Student: The target is succinoglycan biosynthesis protein ExoI from Stappiaceae, possibly just one domain of it: MSVRGVTRILIAAAMVAGTALPSSAAGRVRVVDGDTIHIGSEKYRLFGIDAPESGQKCIDIDLRTWDCGHAATESLKHIIGNRPPKCDNRGTDRYGRVLTECFMPGDHLSINERMVRDGAAWAYVRYSKKYVEAERKAKNERIGVWVAPNMPPWEWRKRKSK

The starting antibody Fv is: VH: EVKLVESGGGLVKPGGSLKLSCAASGFTISLYAMSWVRQTADKRLEWVASIYGDDLIEYSGSVKGRFTISRDIARNILYLQMSSLRSEDTAMYYCARHGTNGIGMDYWGQGTLVTVSA VL: DVVVTQTPLSLPVSLGDQASISCRSSQSLLFDDDDNFLEWYLQKPGQSPKLLIYKASNRHSGVPDRFSGSGSGTDFTLKISRVEAEDLGVYYCFQALYPPNTFGGGTKLEIK

Folding the sequences together gives this model.
């Protein structure tokens, strides 16, 4: 692995509260599901990943079912703990959620990448190839959703919607 | 200050083409969902097309296959390429920005008039 | 397609009256057991539409508190507690949950 010279072009984004008006829950982090968080009144969707849906079931190596939607939510809660992440703004989806890549303080891997690396979400290659390598590693280690052949969430949504 | 200015409207014959532009200032268009909405002479409003931050694009059924929404992020311009125009496409065309967190279309331009007539 | 039906189509009032406009959706607009994706717009004569209410009940910045929105699921109401001359125009509801997104037919608020 070769390293090219590092050019430090830092874009200092001062995150002063925009319209700033803080709700009573300003700064509070709530994990909604495996790819959705709320920080105060702001709704964030983790860009480039797709976590098992709420209510989605997976199978383990013994063909027993397990609640992989709930497990993905718990994995995200564990990564965040009680500290607010730093999140960028990559635009707004059709539901008004901010598309984002988030980092825990002091962590060089994003929350997005950690979810994929831990087998708690798929790399959503329709939107980004950034997390494909993390997904390959989770598959090779057979962790999380990769313990057995499990349906990705976009396919599960299709079958559920008929 | 947030501003949206539409241009490119005019008179066109059926079957013709026209490209509308919406110049945005005071915000970065790639950070917001953007829409085209049209208003016919009877004052009915019709949503035409939207483009979102994840590059999802949605069209009304009446224009799908004939119109293309796009944007030039470097120039901060939203476009609507209209083809195979029909008389029922005659309308005032508005460009609108959506607010975050589901606020809806919080800023609108003044509109540009498209008239399709033989 | 989701149909949103506004009533009444015309609403003559005197200044100072309370006004009430109904919007009914053919499908529930409640998303994820949380927000209703129903918006209200006002278009004054010669102007572009302006956002009044989003998510059924939230006033947009700068909208007077005499405007209020209520409802959930399929039935929504816009109320104006004391109509002023600047409130005259055409009111539209808009569902933003299911593409194609759809406007109501409009309600013209006008002086008797």
């Amino acid at each position: 692995m070769s390293v090219r010279g590092v050019t430090r072009i830092l874009i200092a984004a001062a995150m002063v509260a925009g319209t700033a008006l803080p709700s009573s829950a300003a700064g509070r982090v709530r994990v909604v599901d495996g790819d959705t968080i709320h920080i105060g009144s702001e709704k964030y969707r983790l860009f480039g990943i797709d976590a098992p849906e709420s209510g989605q079931k997976c199978i383990d190596i013994d063909l027993r079912t397990w609640d992989c939607g709930h497990a993905a939510t718990e994995s995200l809660k564990h990564i965040i703990g009680n500290r607010p992440p730093k999140c960028d703004n990559r635009g707004t989806d059709r539901y008004g959620r901010v598309l984002t890549e988030c980092f825990m303080p002091g962590d060089h891997l994003s929350i997005n990448e950690r979810m994929v690396r831990d087998g708690a979400a798929w790399a959503y290659v329709r939107y980004s190839k950034k997390y494909v390598e993390a997904e390959r590693k989770a598959k090779n280690e057979r962790i999380g959703v990769w313990v057995a052949p499990n349906m990705p969430p976009w396919e599960w949504r299709k079958r559920k919607s008929k | 200050e947030v501003k949206l200015v539409e241009s490119g409207g005019g008179l066109v014959k059926p079957g013709g083409s026209l490209k509308l532009s919406c110049a945005a200032s005071g915000f970065t268009i790639s950070l917001y969902a953007m829409s085209w909405v049209r208003q016919t002479a009877d004052k009915r409003l019709e949503w035409v097309a939207s483009i979102y931050g994840d590059d999802l694009i949605e069209y009304s059924g009446s224009v799908k296959g004939r119109f293309t929404i796009s944007r030039d992020i470097a120039r901060n311009i939203l476009y609507l390429q209209m083809s195979s125009l029909r008389s029922e496409d005659t309308a005032m065309y508005y460009c609108a920005r959506h607010g975050t967190n589901g606020i809806g279309m919080d800023y609108w331009g003044q509109g540009t008039l498209v008239t399709v007539s033989a | 397609d989701v149909v949103v039906t506004q009533t009444p189509l015309s609403l003559p009032v005197s200044l100072g009256d309370q006004a009430s406009i109904s919007c009914r959706s053919s499908q529930s607009l409640l998303f994820d057991d949380d927000d209703n994706f129903l918006e209200w717009y006002l278009q004054k004569p010669g102007q572009s539409p302006k956002l009044l209410i989003y998510k059924a009940s939230n006033r947009h910045s700068g909208v007077p508190d005499r405007f209020s929105g209520s409802g959930s699921g399929t039935d929504f109401t816009l109320k104006i507690s004391r109509v002023e001359a600047e409130d005259l125009g055409v009111y539209y509801c808009f569902q933003a949950l299911y593409p194609p997104n759809t406007f109501g037919g409009g309600t013209k608020l006008e002086i008797k």

Tutor: Every structure and binding outcome here is a computational estimate, and none has been measured.

Student: Numbering each chain sequentially, with H: for heavy, L: for light and no prefix for the target, round one makes D to G at position L:34 and D to N at position L:35. Both CDR-L1 aspartates form salt bridges with K43. What happens?

Tutor: Predicted binding is greatly reduced, and the model cannot place the antibody reliably. Removing both negative charges beside the lysine probably costs an anchor, though their separate shares are unknown.

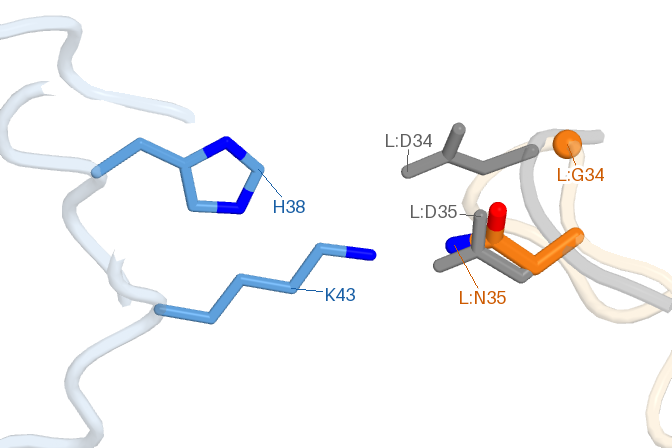
The substitutions at L:34 and L:35, overlaid on the earlier pose near H38 and K43, with old side chains gray, new ones orange and target residues blue. Each close-up shows one of several predicted models, with close polar atoms joined by dashes; the discussion ignores those that don't recur across predictions.

Student: What about D to M at position L:32, which has no stable contact, with D to S at position L:34, a partner of K43?

Tutor: Predicted affinity decreases sharply, with no dependable pose. Both rounds remove L:D34, which points to its salt bridge without isolating it.

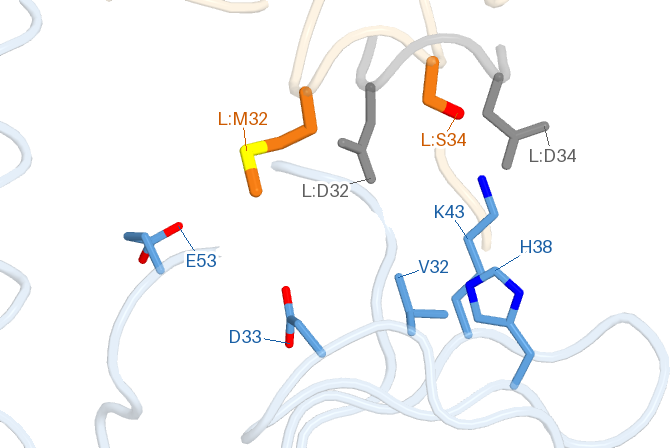
The substitutions at L:32 and L:34, with target V32, D33, H38, K43 and E53.

Student: In CDR-L3, the proline rests against R94. How does P to W at position L:99 fare?

Tutor: It scores far below the baseline, and no convincing complex emerges. Tryptophan may be too bulky here, or the loop may need proline's rigidity.

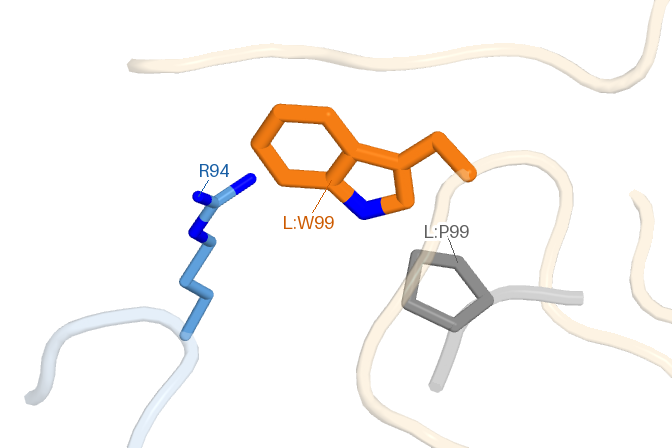
P to W at position L:99, beside R94.

Student: Nearby comes A to I at position L:96, where alanine only grazes R94.

Tutor: That is expected to reduce affinity. The backbone at L:96 gains a hydrogen bond to R94, but H:N101 in CDR-H3 loses one to E42. Perhaps the branched side chain disturbs how the loops sit together.

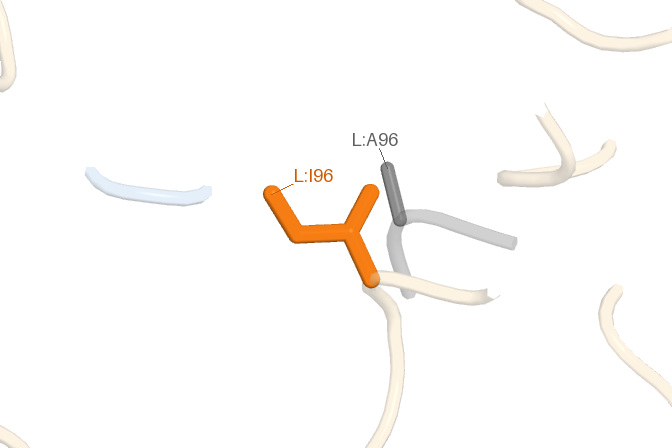
A to I at position L:96, with no target residue close enough to draw.

Student: And A to S at position L:96, replacing that same alanine?

Tutor: Predicted binding is improved, and this becomes the baseline. Serine makes the same backbone bond to R94, while H:N101 loses its bond to the K43 backbone. Since isoleucine also bonds to R94, that contact alone cannot explain the gain; a small polar residue may simply fit better.

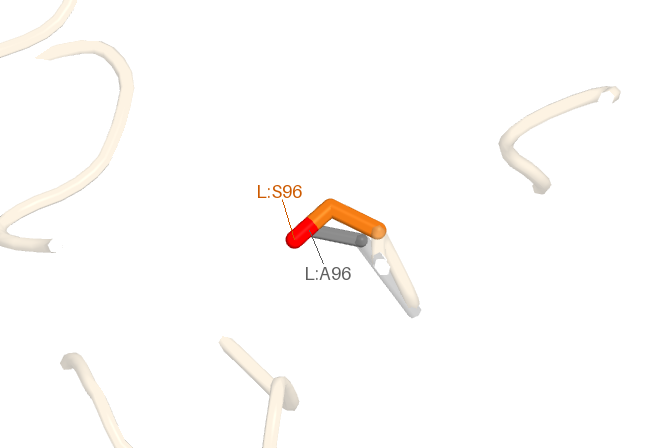
A to S at position L:96, with the old binder overlaid on the new pose.

Student: Next is T to I at position H:100, which brushes T92 and G96, with S to G at position L:96, whose backbone bonds to R94.

Tutor: Predicted binding is essentially unchanged, so the baseline stays. Isoleucine adds a faint touch on V98, glycine keeps the backbone bond, H:N101 regains the K43 backbone, and L:L97 packs against Y95. The serine hydroxyl may be dispensable, unless the substitutions offset each other.

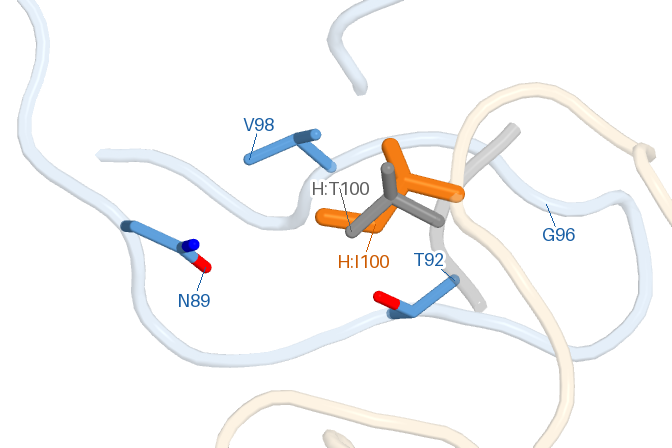
T to I at position H:100, with N89, T92, G96 and V98.

Student: How about Y to R at position H:32, which hardly touches T92, with L to F at position H:56, which lies against R94?

Tutor: The pair is much less likely to bind, by the model. The pose shifts: arginine still only skims T92, phenylalanine meets R126 and Y127, H:D54 trades L99 and Y127 for F47, and L:N101 bonds to R94. The larger ring could be displacing CDR-H2, but the added charge may also matter.

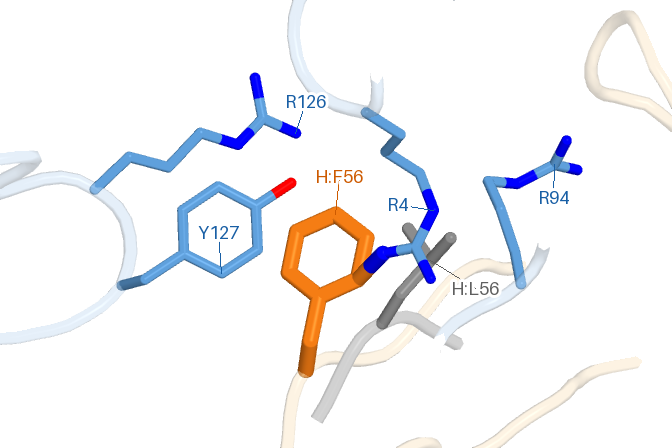
L to F at position H:56, with R4, R94, R126 and Y127.

Student: In CDR-H3, take H to L at position H:98 and N to Q at position H:101. The histidine has no lasting target contact, and the asparagine bonds to G96, backbone to backbone.

Tutor: Predicted affinity increases, and both are carried forward. Glutamine keeps that bond, packs against E42 and K43, and hydrogen-bonds to E42 and the backbones of K43 and G96. H:T100 now rests on T92. Glutamine's extra methylene plausibly helps its amide reach these strand residues, though the leucine, still away from the target, could help shape the loop.

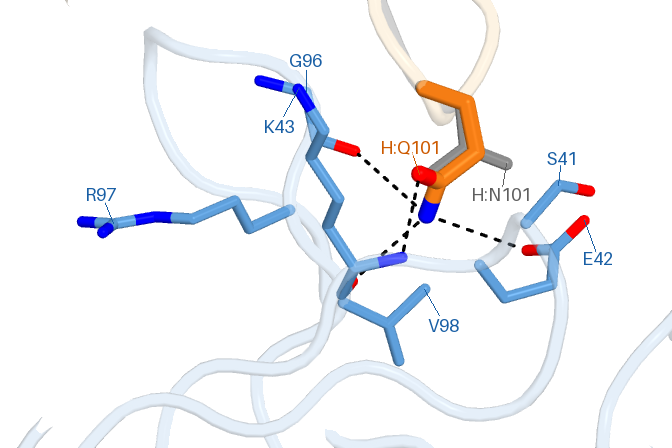
N to Q at position H:101, with E42, K43, G96 and their neighbours.

Student: What does A to Y at position H:33 do? This CDR-H1 alanine just grazes T92.

Tutor: It is expected to reduce affinity greatly, and leaves the pose uncertain. There is probably no room for a ring so near the target strand.

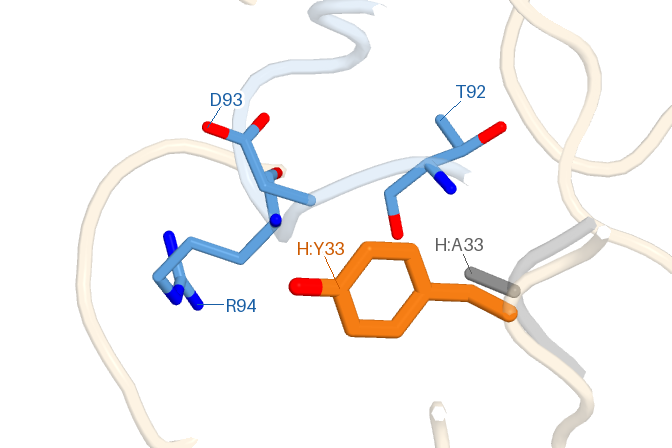
A to Y at position H:33, overlaid on the earlier pose near T92, D93 and R94.

Student: Now L to E at position H:31 and T to I at position H:100. The leucine packs against N89 and bonds to T92 through its backbone; the threonine leans on T92.

Tutor: This scores far below the baseline. Both T92 contacts survive, but the N89 packing disappears, along with H:D54's contact with L99 and H:Q101's bond to E42. Glutamate is the likelier cause, since isoleucine appeared tolerated earlier, albeit in a different background.

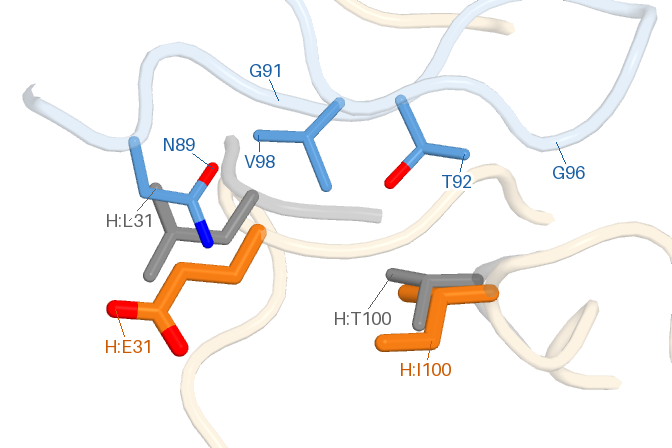
The substitutions at H:31 and H:100, with N89, G91, T92, G96 and V98.

Student: And F to L at position L:37, where the ring packs against Y95?

Tutor: Predicted binding is reduced. Leucine scarcely reaches Y95, and a new bond from L:N101 to R94 does not compensate. The tyrosine seems to favor a broad aromatic partner.

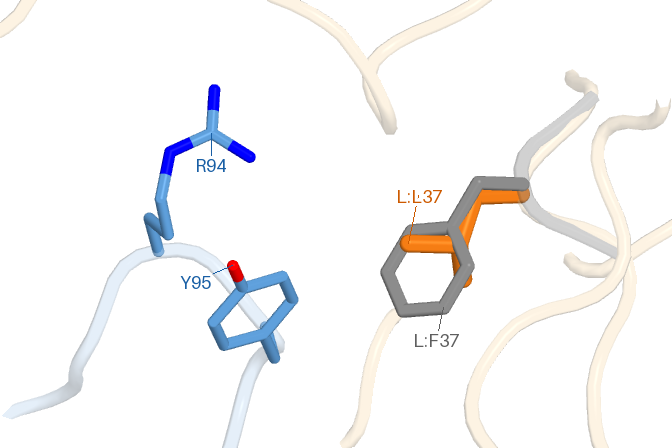
F to L at position L:37, with R94 and Y95.

Student: What of E to A at position H:58, which forms a salt bridge with R94, together with F to E at position L:31, another ring against Y95?

Tutor: Predicted affinity decreases. Alanine loses the salt bridge, glutamate still lies against Y95, and H:Q101 loses its bond to E42. Either the missing charge pair or the missing ring could be responsible.

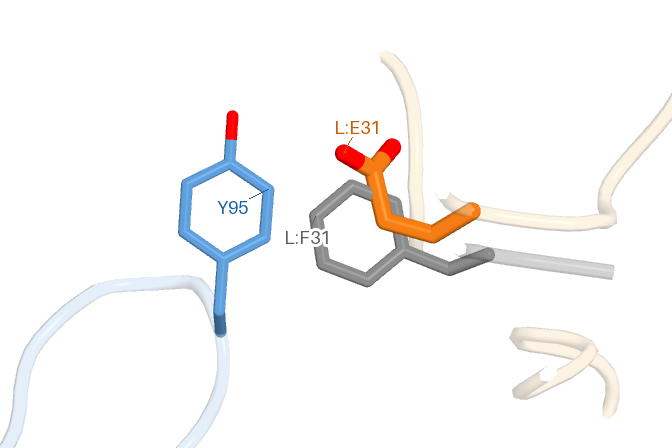
F to E at position L:31, beside Y95.

Student: In CDR-H2 there is D to G at position H:55, an aspartate with no consistent target contact.

Tutor: It scores about level with the baseline and is not kept. Glycine only brushes Y127, so this side chain apparently contributes little.

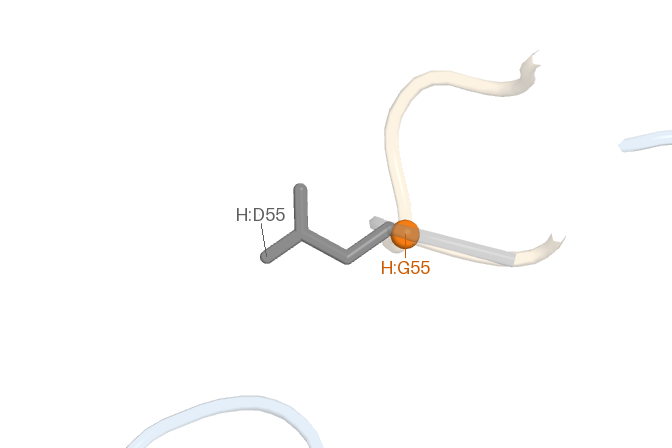
D to G at position H:55, with no target residue close enough to draw.

Student: In the same loop, how does Y to R at position H:52 do? The tyrosine packs against D93 and R94.

Tutor: The variant is far less likely to bind, by the model, and has no reliable pose. Although arginine might pair with D93, it presumably sacrifices the ring's packing and brings positive charge close to R94.

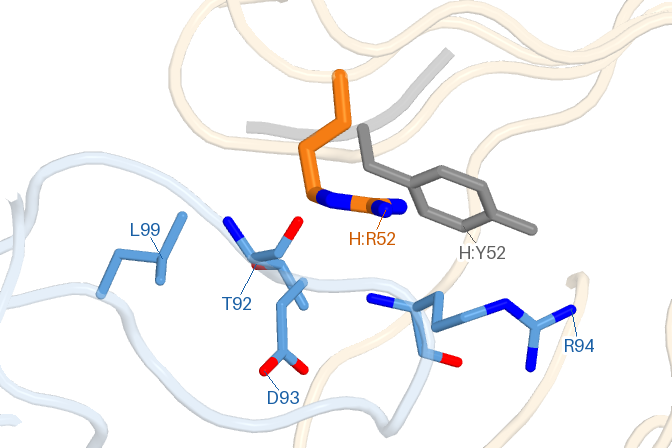
Y to R at position H:52, overlaid on the earlier pose near T92, D93, R94 and L99.

Student: What about Q to N at position H:101 with S to A at position L:96? The glutamine engages E42, K43 and G96, and the serine's backbone bonds to R94.

Tutor: Predicted binding is greatly reduced. Asparagine keeps only the backbone bond with G96, alanine barely reaches R94, and H:T100 loses its packing on T92. H:L98 alone evidently cannot sustain the gains, though the two reversions cannot be weighed separately.

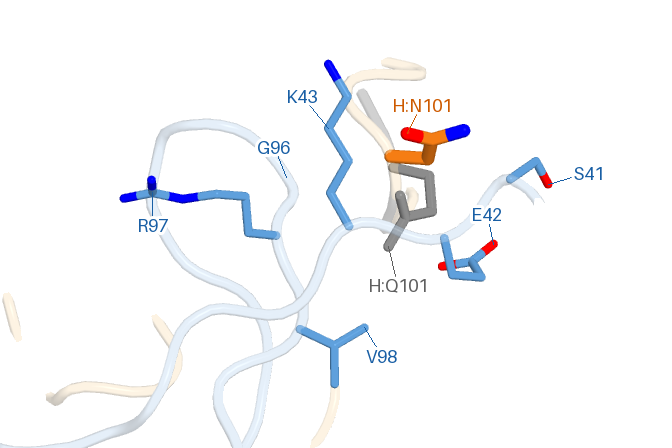
Q to N at position H:101, with E42, K43, G96 and their neighbours.

Student: Which design comes out best overall?

Tutor: The one carrying L:S96, H:L98 and H:Q101. It scores far above the start, with a moderately confident predicted interface: VH: EVKLVESGGGLVKPGGSLKLSCAASGFTISLYAMSWVRQTADKRLEWVASIYGDDLIEYSGSVKGRFTISRDIARNILYLQMSSLRSEDTAMYYCARLGTQGIGMDYWGQGTLVTVSA VL: DVVVTQTPLSLPVSLGDQASISCRSSQSLLFDDDDNFLEWYLQKPGQSPKLLIYKASNRHSGVPDRFSGSGSGTDFTLKISRVEAEDLGVYYCFQSLYPPNTFGGGTKLEIK

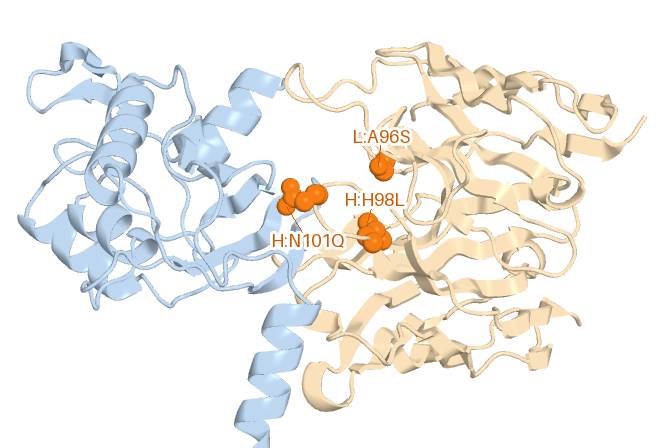
The final complex, with the target pale blue, the binder pale orange and side chains that differ from the start as orange spheres.

Student: So what does this target want from a binder?

Tutor: The predictions favor a close fit around the stretch from T92 to G96. R94 is met by aromatic H:Y52, compact H:L56 and L:P99, acidic H:E58, and backbone bonds from L:S96 and L:L97. Y95 suits aromatic partners at L:37 and possibly L:31. K43 favors the acidic pair L:D34 and L:D35, while the long amide of H:Q101 links E42, K43 and G96. Leucine at H:31 covers N89 and, with H:G53, holds T92 through backbone bonds.

The model disfavors bulky residues at H:33, L:96 and L:99, arginine at H:52, and shrinking the ring at L:37. On less direct evidence, also avoid glutamate at H:31, shortening H:Q101, and removing the acids that face K43 and R94.